Biochemist: The target is bacterial large ribosomal subunit protein bL21: MSTYAIIKTGGKQVKVEVGQAIYVEKLDVEAGAEVTFNEVVLVGGETTKVGTPVVEGATVVGTVEKQGKQKKVVSYKYKPKKGSHRKQGHRQPYTKVVINAINA

The starting antibody Fv, numbered sequentially along its heavy chain (HC) and light chain (LC), is: VH: EVQLVQSGAEVKKPGASVKVSCKASGYTFTSYLMHWVRQAPGQGLEWIGYIVPLNGDTTYARKFQGRVTMTADTSTSTVYMELSSLRSEDTAVYYCARASPGAQGVLAYWGQGTLVTVSS VL: DVQVTQSPSSLSASVGDRVTITCRSSQSLQDDYDDNYLSWYLHKPGKAPQLLIYEASKRASGVPDRFSGSGSGTDFTLTISSLQPEDFATYYCQQDRNLPLTFGQGTKVEIK

Folding the sequences together gives this model.
């Protein structure tokens, strides 16, 4: 696989390659619908285009496969012995997107 | 209804090239990858590569790098796979396959296959 | 490259039998979101392959419920609960977690 991009979505940078799925911060897009990411900060491969702050004219197109939530994430620091009830799971909403194309 | 219709069988000599076509209908041609997969007699399925019809980008399995060229013609909704420097072991049925929506490596729609026979 | 290996290579069965085919991957096909990138196909000579199962356990549209998939990580199973005459074919597993896409060597299901 030679061509990839780094996009910014949901305040995070995500590396994308055509044909693979990515999991991004929830997007309000129905499953089966096309989504376009316009914030492309880098396009890499045989040559590299670096954004200042974005690569002008570059887009990444994908299809939403599903909306979901991550497995429960239990954050531990140091568990107090008495009265610890760190049961607060946090299931981060996400959108699974399958990448159709990287347009640079 | 998604349909992939491939060109007819070919008989080639070693060292020649073959170009197989796959005409797509029933969906937005530029929205999905097109894969090529082959099956030699007595063998399993072998992935050759894919093309992104929107922009012509290709990715080939290392075994075929340098011998295969895939192209797409959006005006006719047709992809082509050309395999050069043919050998007898390239005798196989060649399939185009389009991915499932939302899963680009899940091959839900297949062409009928094109037999390519390479013999001296 | 990720290798997937099927067992058995062939089997003989009668109509109505329960058939089980396994697929083992050289690397985990499960991602951090617990999706498993393993599909099953049915293939008859002279016809195109037919997708049966994707994401290890999801039936493709139009596939009868006698076909089921299970497993995660490196070990996966296709089960045909009651074999029908049209089910005599070769079955392939395929991974799509990493390129290149790779297929198992196939399992031929024949009439006993």
């Amino acid at each position: 696989m030679s061509t990839y991009a780094i996009i910014k979505t949901g305040g995070k940078q995500v590396k994308v390659e055509v044909g693979q799925a990515i999991y991004v911060e929830k997007l309000d897009v129905e499953a089966g619908a096309e989504v376009t990411f316009n914030e492309v900060v880098l396009v890499g491969g045989e040559t590299t285009k670096v954004g200042t702050p974005v690569v002008e004219g570059a887009t990444v197109v994908g299809t939403v496969e599903k909306q979901g939530k991550q497995k429960k994430v239990v954050s531990y620091k140091y568990k107090p012995k008495k009265g610890s009830h760190r049961k607060q799971g946090h299931r981060q909403p996400y959108t699974k997107v399958v990448i159709n194309a990287i347009n640079a | 209804e998604v349909q992939l219709v491939q060109s007819g069988a070919e008989v080639k000599k070693p060292g020649a090239s073959v170009k197989v076509s796959c005409k797509a209908s029933g969906y937005t041609f530029t929205s999905y990858l097109m894969h090529w997969v082959r099956q030699a007699p007595g063998q399993g399925l072998e992935w050759i590569g894919y093309i992104v019809p929107l922009n012509g980008d290709t990715t080939y399995a290392r075994k075929f790098q340098g011998r295969v060229t895939m192209t797409a013609d959006t005006s006719t909704s047709t992809v082509y796979m050309e395999l050069s420097s043919l050998r007898s072991e390239d005798t196989a049925v060649y399939y185009c396959a389009r991915a499932s929506p939302g899963a680009q490596g899940v091959l839900a729609y297949w062409g009928q296959g094109t037999l390519v026979t390479v013999s001296s | 490259d990720v290798q997937v290996t099927q067992s058995p290579s062939s089997l003989s069965a009668s109509v109505g039998d329960r058939v089980t085919i396994t697929c083992r991957s050289s690397q985990s096909l499960q991602d951090d979101y617990d999706d498993n990138y393993l599909s099953w196909y049915l293939h008859k000579p002279g016809k195109a392959p037919q997708l049966l199962i994707y994401e290890a356990s999801k039936r493709a549209s139009g596939v009868p419920d006698r076909f089921s998939g299970s497993g995660s990580g490196t070990d996966f199973t296709l089960t045909i609960s009651s074999l029908q005459p049209e089910d005599f074919a070769t079955y392939y597993c395929q991974q799509d977690r990493n390129l290149p896409l790779t297929f198992g060597q196939g399992t031929k299901v024949e009439i006993k």

Structural biologist: All the structures and binding effects we discuss are computed, not measured.

Biochemist: What does LC Asp35 to Leu, in CDR-L1, do?

Structural biologist: The starting antibody cannot be placed reliably on the target, so its contacts are unknown. Predicted binding is weaker with leucine. The placement stays uncertain and offers no explanation.

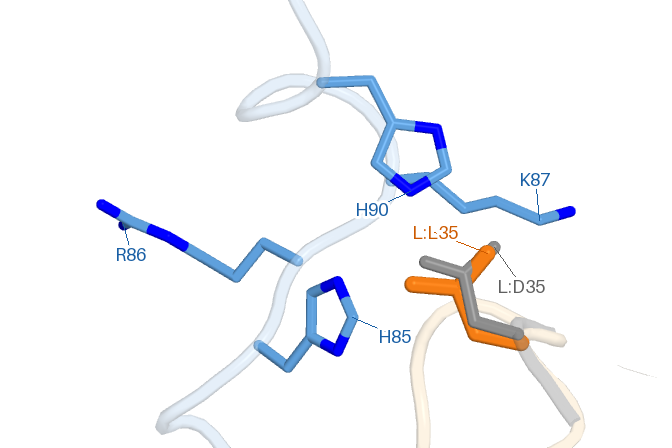
LC Asp35 (gray) to Leu (orange), with the old binder overlaid on the new pose near target His85, Arg86, Lys87 and His90 (blue). The close-ups each come from a single predicted structure, whose polar contacts are dashed; the text follows the consensus of the predictions, so the two can differ.

Biochemist: And HC Gly102 to Thr, in CDR-H3?

Structural biologist: Predicted binding weakens. Threonine restricts the backbone more than glycine, but without a dependable pose that reason is a guess.

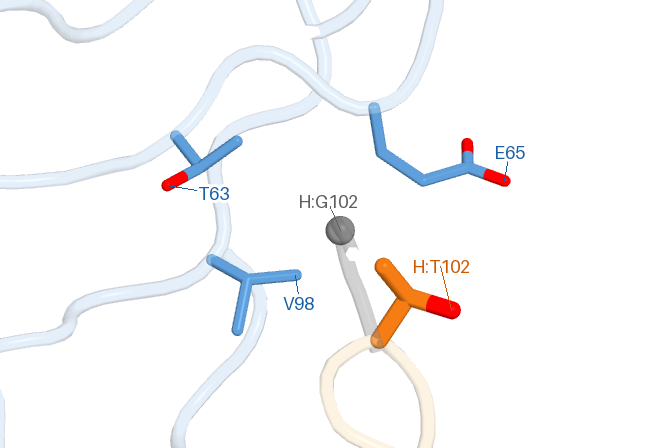
HC Gly102 to Thr, with target Thr63, Glu65 and Val98.

Biochemist: What about LC Tyr33 to Lys, in CDR-L1?

Structural biologist: Trading the aromatic ring for a positive charge gives weaker predicted binding. The contacts remain unresolved.

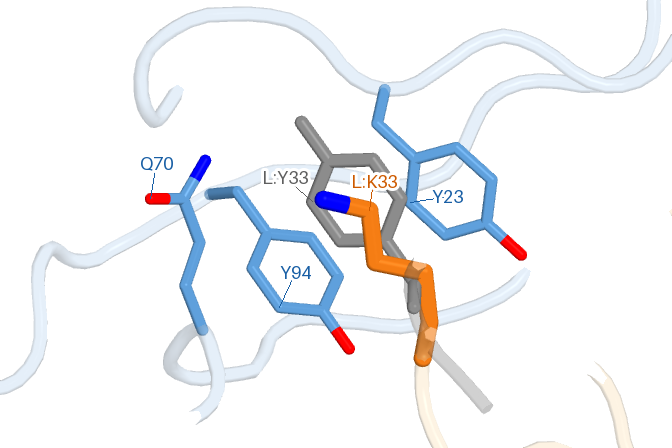
LC Tyr33 to Lys, with target Tyr23, Gln70 and Tyr94.

Biochemist: And the opposite charge, LC Tyr33 to Glu?

Structural biologist: Predicted binding is again weaker, with no trustworthy pose. That both charges lose suggests the ring itself is useful.

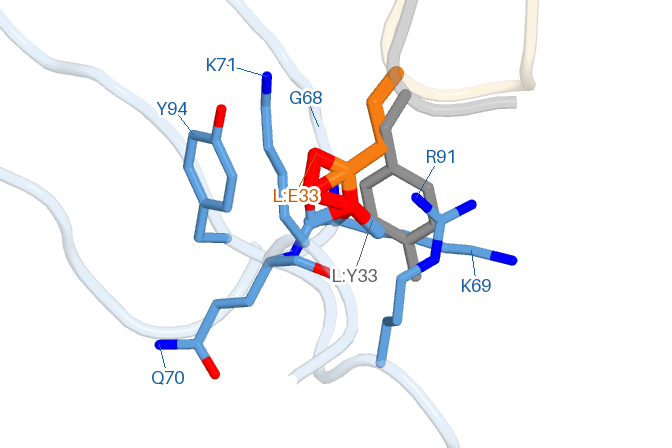
LC Tyr33 to Glu, with the old binder overlaid on the new pose near target Gln70, Lys71, Arg91 and Tyr94.

Biochemist: How does HC Asp57 to Val, in CDR-H2, fare?

Structural biologist: It is predicted to bind more weakly. A hydrophobic branch replaces an acid, but the complex is too uncertain to say why that matters.

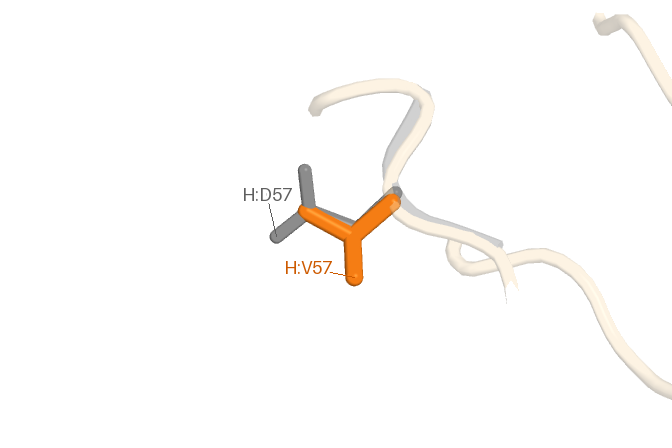
HC Asp57 to Val, with the old binder overlaid on the new pose and no target residue close enough to draw.

Biochemist: What about LC Asp35 to Asn?

Structural biologist: Predicted binding is weaker, and the pose still unsettled. Asparagine keeps roughly the same shape, so the lost charge may be responsible.

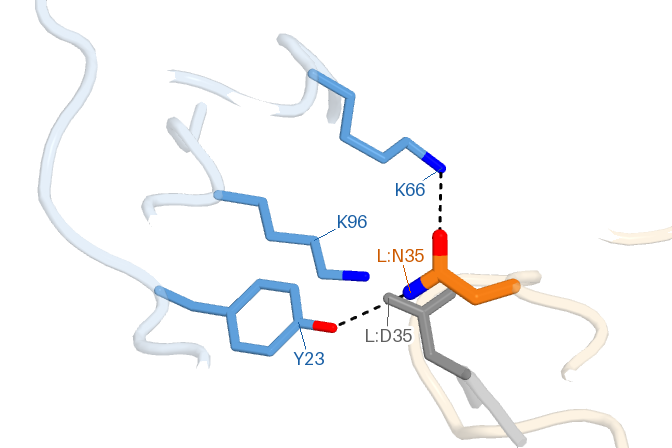
LC Asp35 to Asn, with target Tyr23, Lys66 and Lys96.

Biochemist: And reversing the charge, LC Asp35 to Lys?

Structural biologist: This also weakens predicted binding, so the starting design remains the baseline. No contacts can be assigned, but leucine, asparagine and lysine all remove a negative charge that the position seems to prefer.

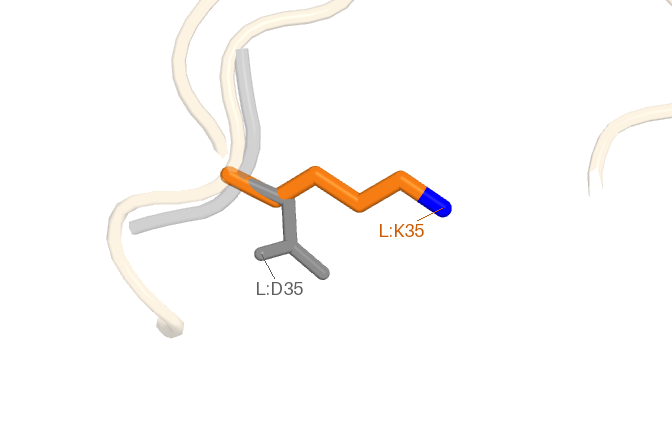
LC Asp35 to Lys, with the old binder overlaid on the new pose and no target residue close enough to draw.

Biochemist: What happens with HC Ser31 to Arg, in CDR-H1?

Structural biologist: The serine's contacts are likewise unknown. Predicted binding is far stronger, and this becomes the baseline. The antibody now has a well-defined pose, with the arginine forming a salt bridge to target Glu34 and resting against target Val61. That charge pair plausibly anchors it.

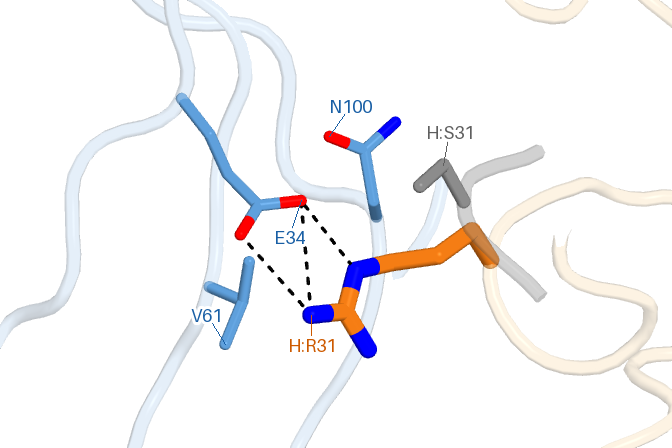
HC Ser31 to Arg, with target Glu34, Val61 and Asn100.

Biochemist: On that baseline, what does LC Tyr33 to Ile do?

Structural biologist: The tyrosine lies against target Tyr23 and Tyr94. With isoleucine, predicted binding is far weaker. The pose becomes uncertain again, perhaps because a short, branched side chain cannot match the ring's broad surface.

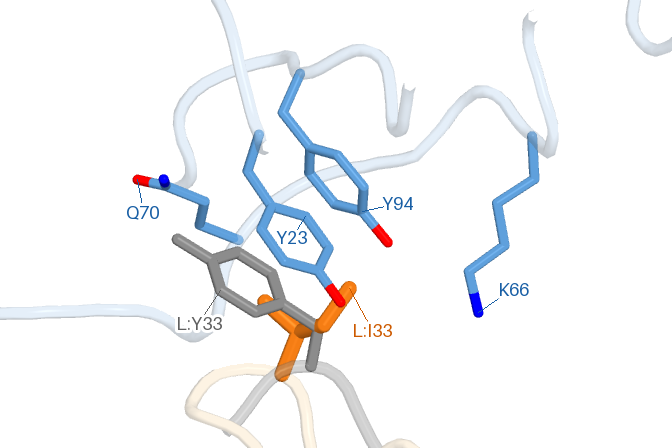
LC Tyr33 to Ile, with target Tyr23, Lys66, Gln70 and Tyr94.

Biochemist: And HC Ala103 to Met, in CDR-H3?

Structural biologist: The alanine just grazes target Val98. This replacement makes predicted binding much weaker. No reliable pose remains, which suggests there is too little room for methionine.

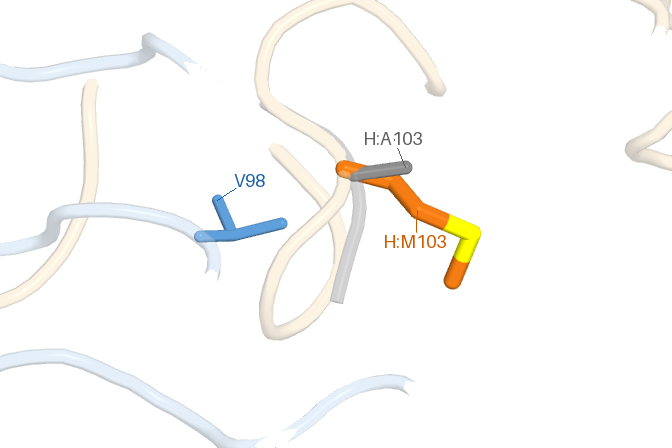
HC Ala103 to Met, with the variant overlaid on the earlier pose beside target Val98.

Biochemist: What about HC Ala103 to Gly?

Structural biologist: This removes the methyl group from the same residue beside target Val98. Predicted binding is stronger, and the replacement joins the baseline. Glycine still brushes that valine, while contacts shift elsewhere. HC Arg31 gains a hydrogen bond to the backbone of target Gly32, HC Tyr50 meets target Val18, and HC Val52 moves from there to target Ala101. HC Asn55 and Asp57 lose their hydrogen bonds to target Thr3. A smaller, more flexible residue may let the heavy chain settle differently, consistent with the methionine trial.

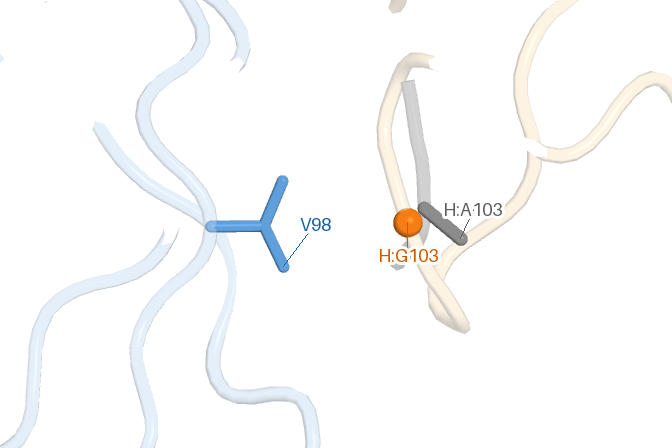
HC Ala103 to Gly, with target Val98.

Biochemist: In the same loop, what does HC Gly105 to Leu do?

Structural biologist: That glycine has no lasting contact with the target. Predicted binding strengthens, making this the new baseline. Leucine packs against target Gly19, probably covering surface left open by that residue's lack of a side chain. HC Gln104 shifts from target Gly19 to Asn100, and HC Arg31 loses its backbone hydrogen bond to that asparagine. LC Lys58 also no longer sits near target Lys66, which may ease repulsion.

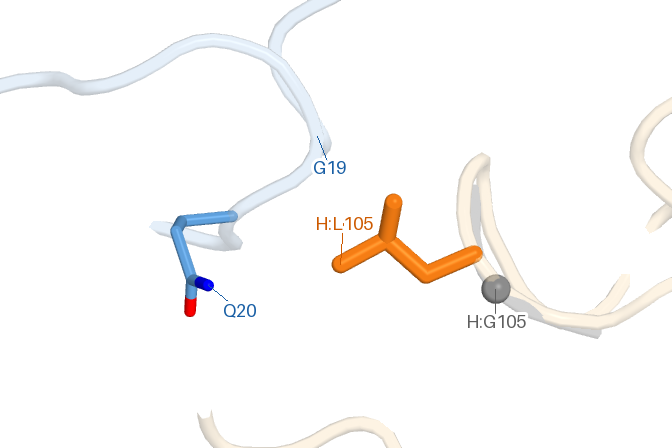
HC Gly105 to Leu, with target Gly19 and Gln20.

Biochemist: How about HC Leu54 to Arg, in CDR-H2?

Structural biologist: The leucine only skims target Ala101 and Asn103. Predicted binding is about the same, so the baseline stands. Arginine forms a salt bridge with target Glu34 and lies against target Val61 and Ala101. HC Arg31 already pairs with that glutamate, so another partner may add little.

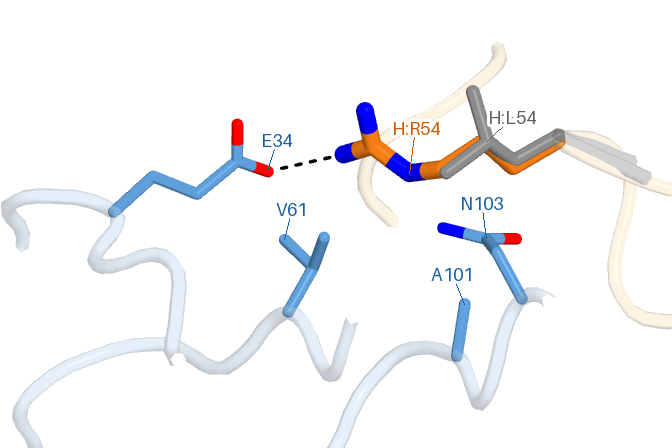
HC Leu54 to Arg, with target Glu34, Val61, Ala101 and Asn103.

Biochemist: And LC Asp34 to Pro, in CDR-L1?

Structural biologist: The aspartate makes a salt bridge with target Lys71. Predicted binding is essentially unchanged, and the baseline keeps aspartate. Proline scarcely reaches the lysine, so either the bridge is worth little or a stiffer loop may offset its loss.

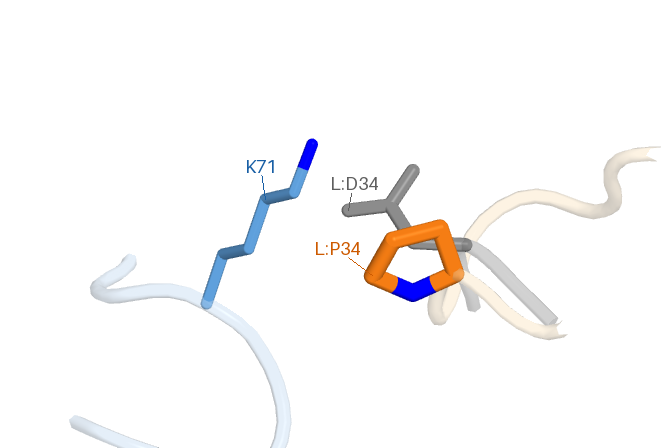
LC Asp34 to Pro, with target Lys71.

Biochemist: What comes of HC Leu33 to Trp, in CDR-H1?

Structural biologist: The leucine sits against target Val18. Predicted binding becomes far weaker. Tryptophan keeps that contact, reaches target Gly19 and Asn100, and hydrogen-bonds to the latter's backbone. However, HC Tyr50 leaves target Val18, HC Val52 leaves target Ala101, and HC Asn55 loses its hydrogen bond to the backbone of target Ile102. The bulky ring seems to gain its contacts by displacing CDR-H2.

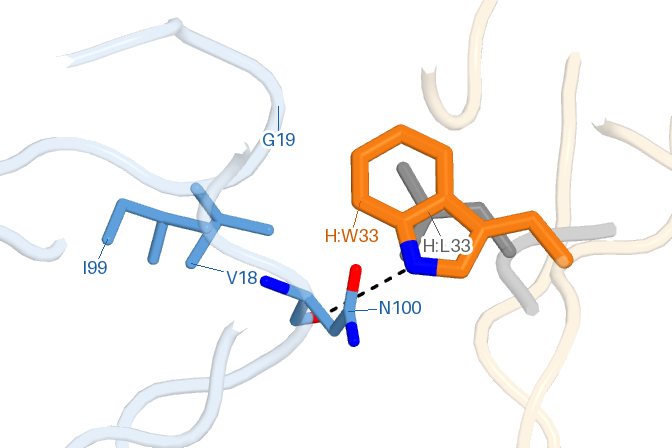
HC Leu33 to Trp, with target Val18, Gly19, Ile99 and Asn100.

Biochemist: And LC Tyr33 to Ile on the current baseline?

Structural biologist: Here the tyrosine packs against target Tyr23, Gln70 and Tyr94, and hydrogen-bonds to the glutamine. Predicted binding is weaker with the replacement. Isoleucine retains both target tyrosines but loses the glutamine, probably for lack of reach and a hydroxyl. The pose survives this time, perhaps steadied by the CDR-H3 replacements.

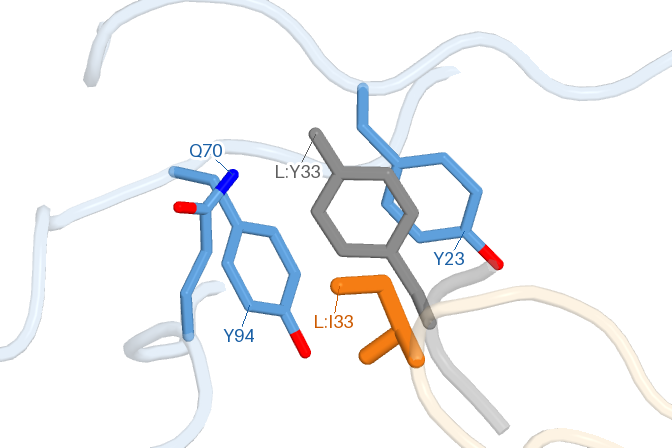
LC Tyr33 to Ile, with target Tyr23, Gln70 and Tyr94.

Biochemist: Which design is best overall?

Structural biologist: The one carrying HC Ser31 to Arg, HC Ala103 to Gly and HC Gly105 to Leu. Its predicted binding is far stronger than the starting design's, and its interface is modelled with confidence: VH: EVQLVQSGAEVKKPGASVKVSCKASGYTFTRYLMHWVRQAPGQGLEWIGYIVPLNGDTTYARKFQGRVTMTADTSTSTVYMELSSLRSEDTAVYYCARASPGGQLVLAYWGQGTLVTVSS VL: DVQVTQSPSSLSASVGDRVTITCRSSQSLQDDYDDNYLSWYLHKPGKAPQLLIYEASKRASGVPDRFSGSGSGTDFTLTISSLQPEDFATYYCQQDRNLPLTFGQGTKVEIK

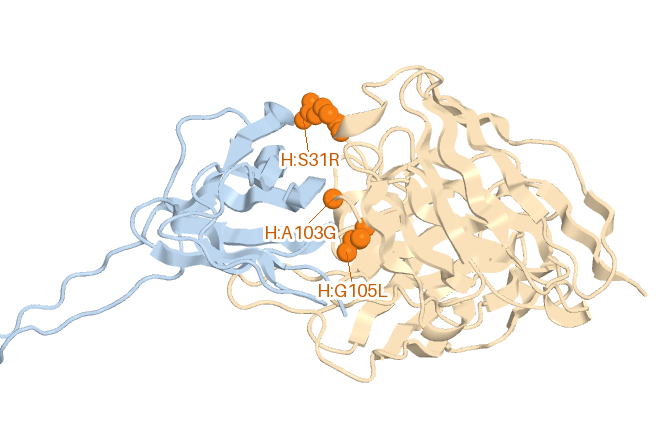
The final complex, with the target pale blue, the binder pale orange and side chains that differ from the start as orange spheres.

Biochemist: So what does this target want from a binder?

Structural biologist: On the heavy chain, the predictions favor a long positive side chain, HC Arg31, facing target Glu34, a minimal HC Gly103 beside target Val98, and a hydrophobic HC Leu105 over target Gly19. A moderately sized HC Leu33 shares target Val18 with HC Tyr50, while HC Val52 and Asn55 engage the target strand from Ala101 to Asn103.

On the light chain, they favor aromatic LC Tyr33 against target Tyr23, Gln70 and Tyr94, and acidic LC Asp35, which in the final model pairs with target Lys66 and Lys96. LC Asp31, Tyr37 and Glu55 add polar contacts around target Tyr23 and Lys96, though no trial tests them.

The predictions argue against extra bulk at HC positions 33 and 103, and against giving up the ring of LC Tyr33 or the charge of LC Asp35. HC position 54 and LC position 34 look more tolerant: gaining or losing a salt bridge there leaves predicted binding about the same.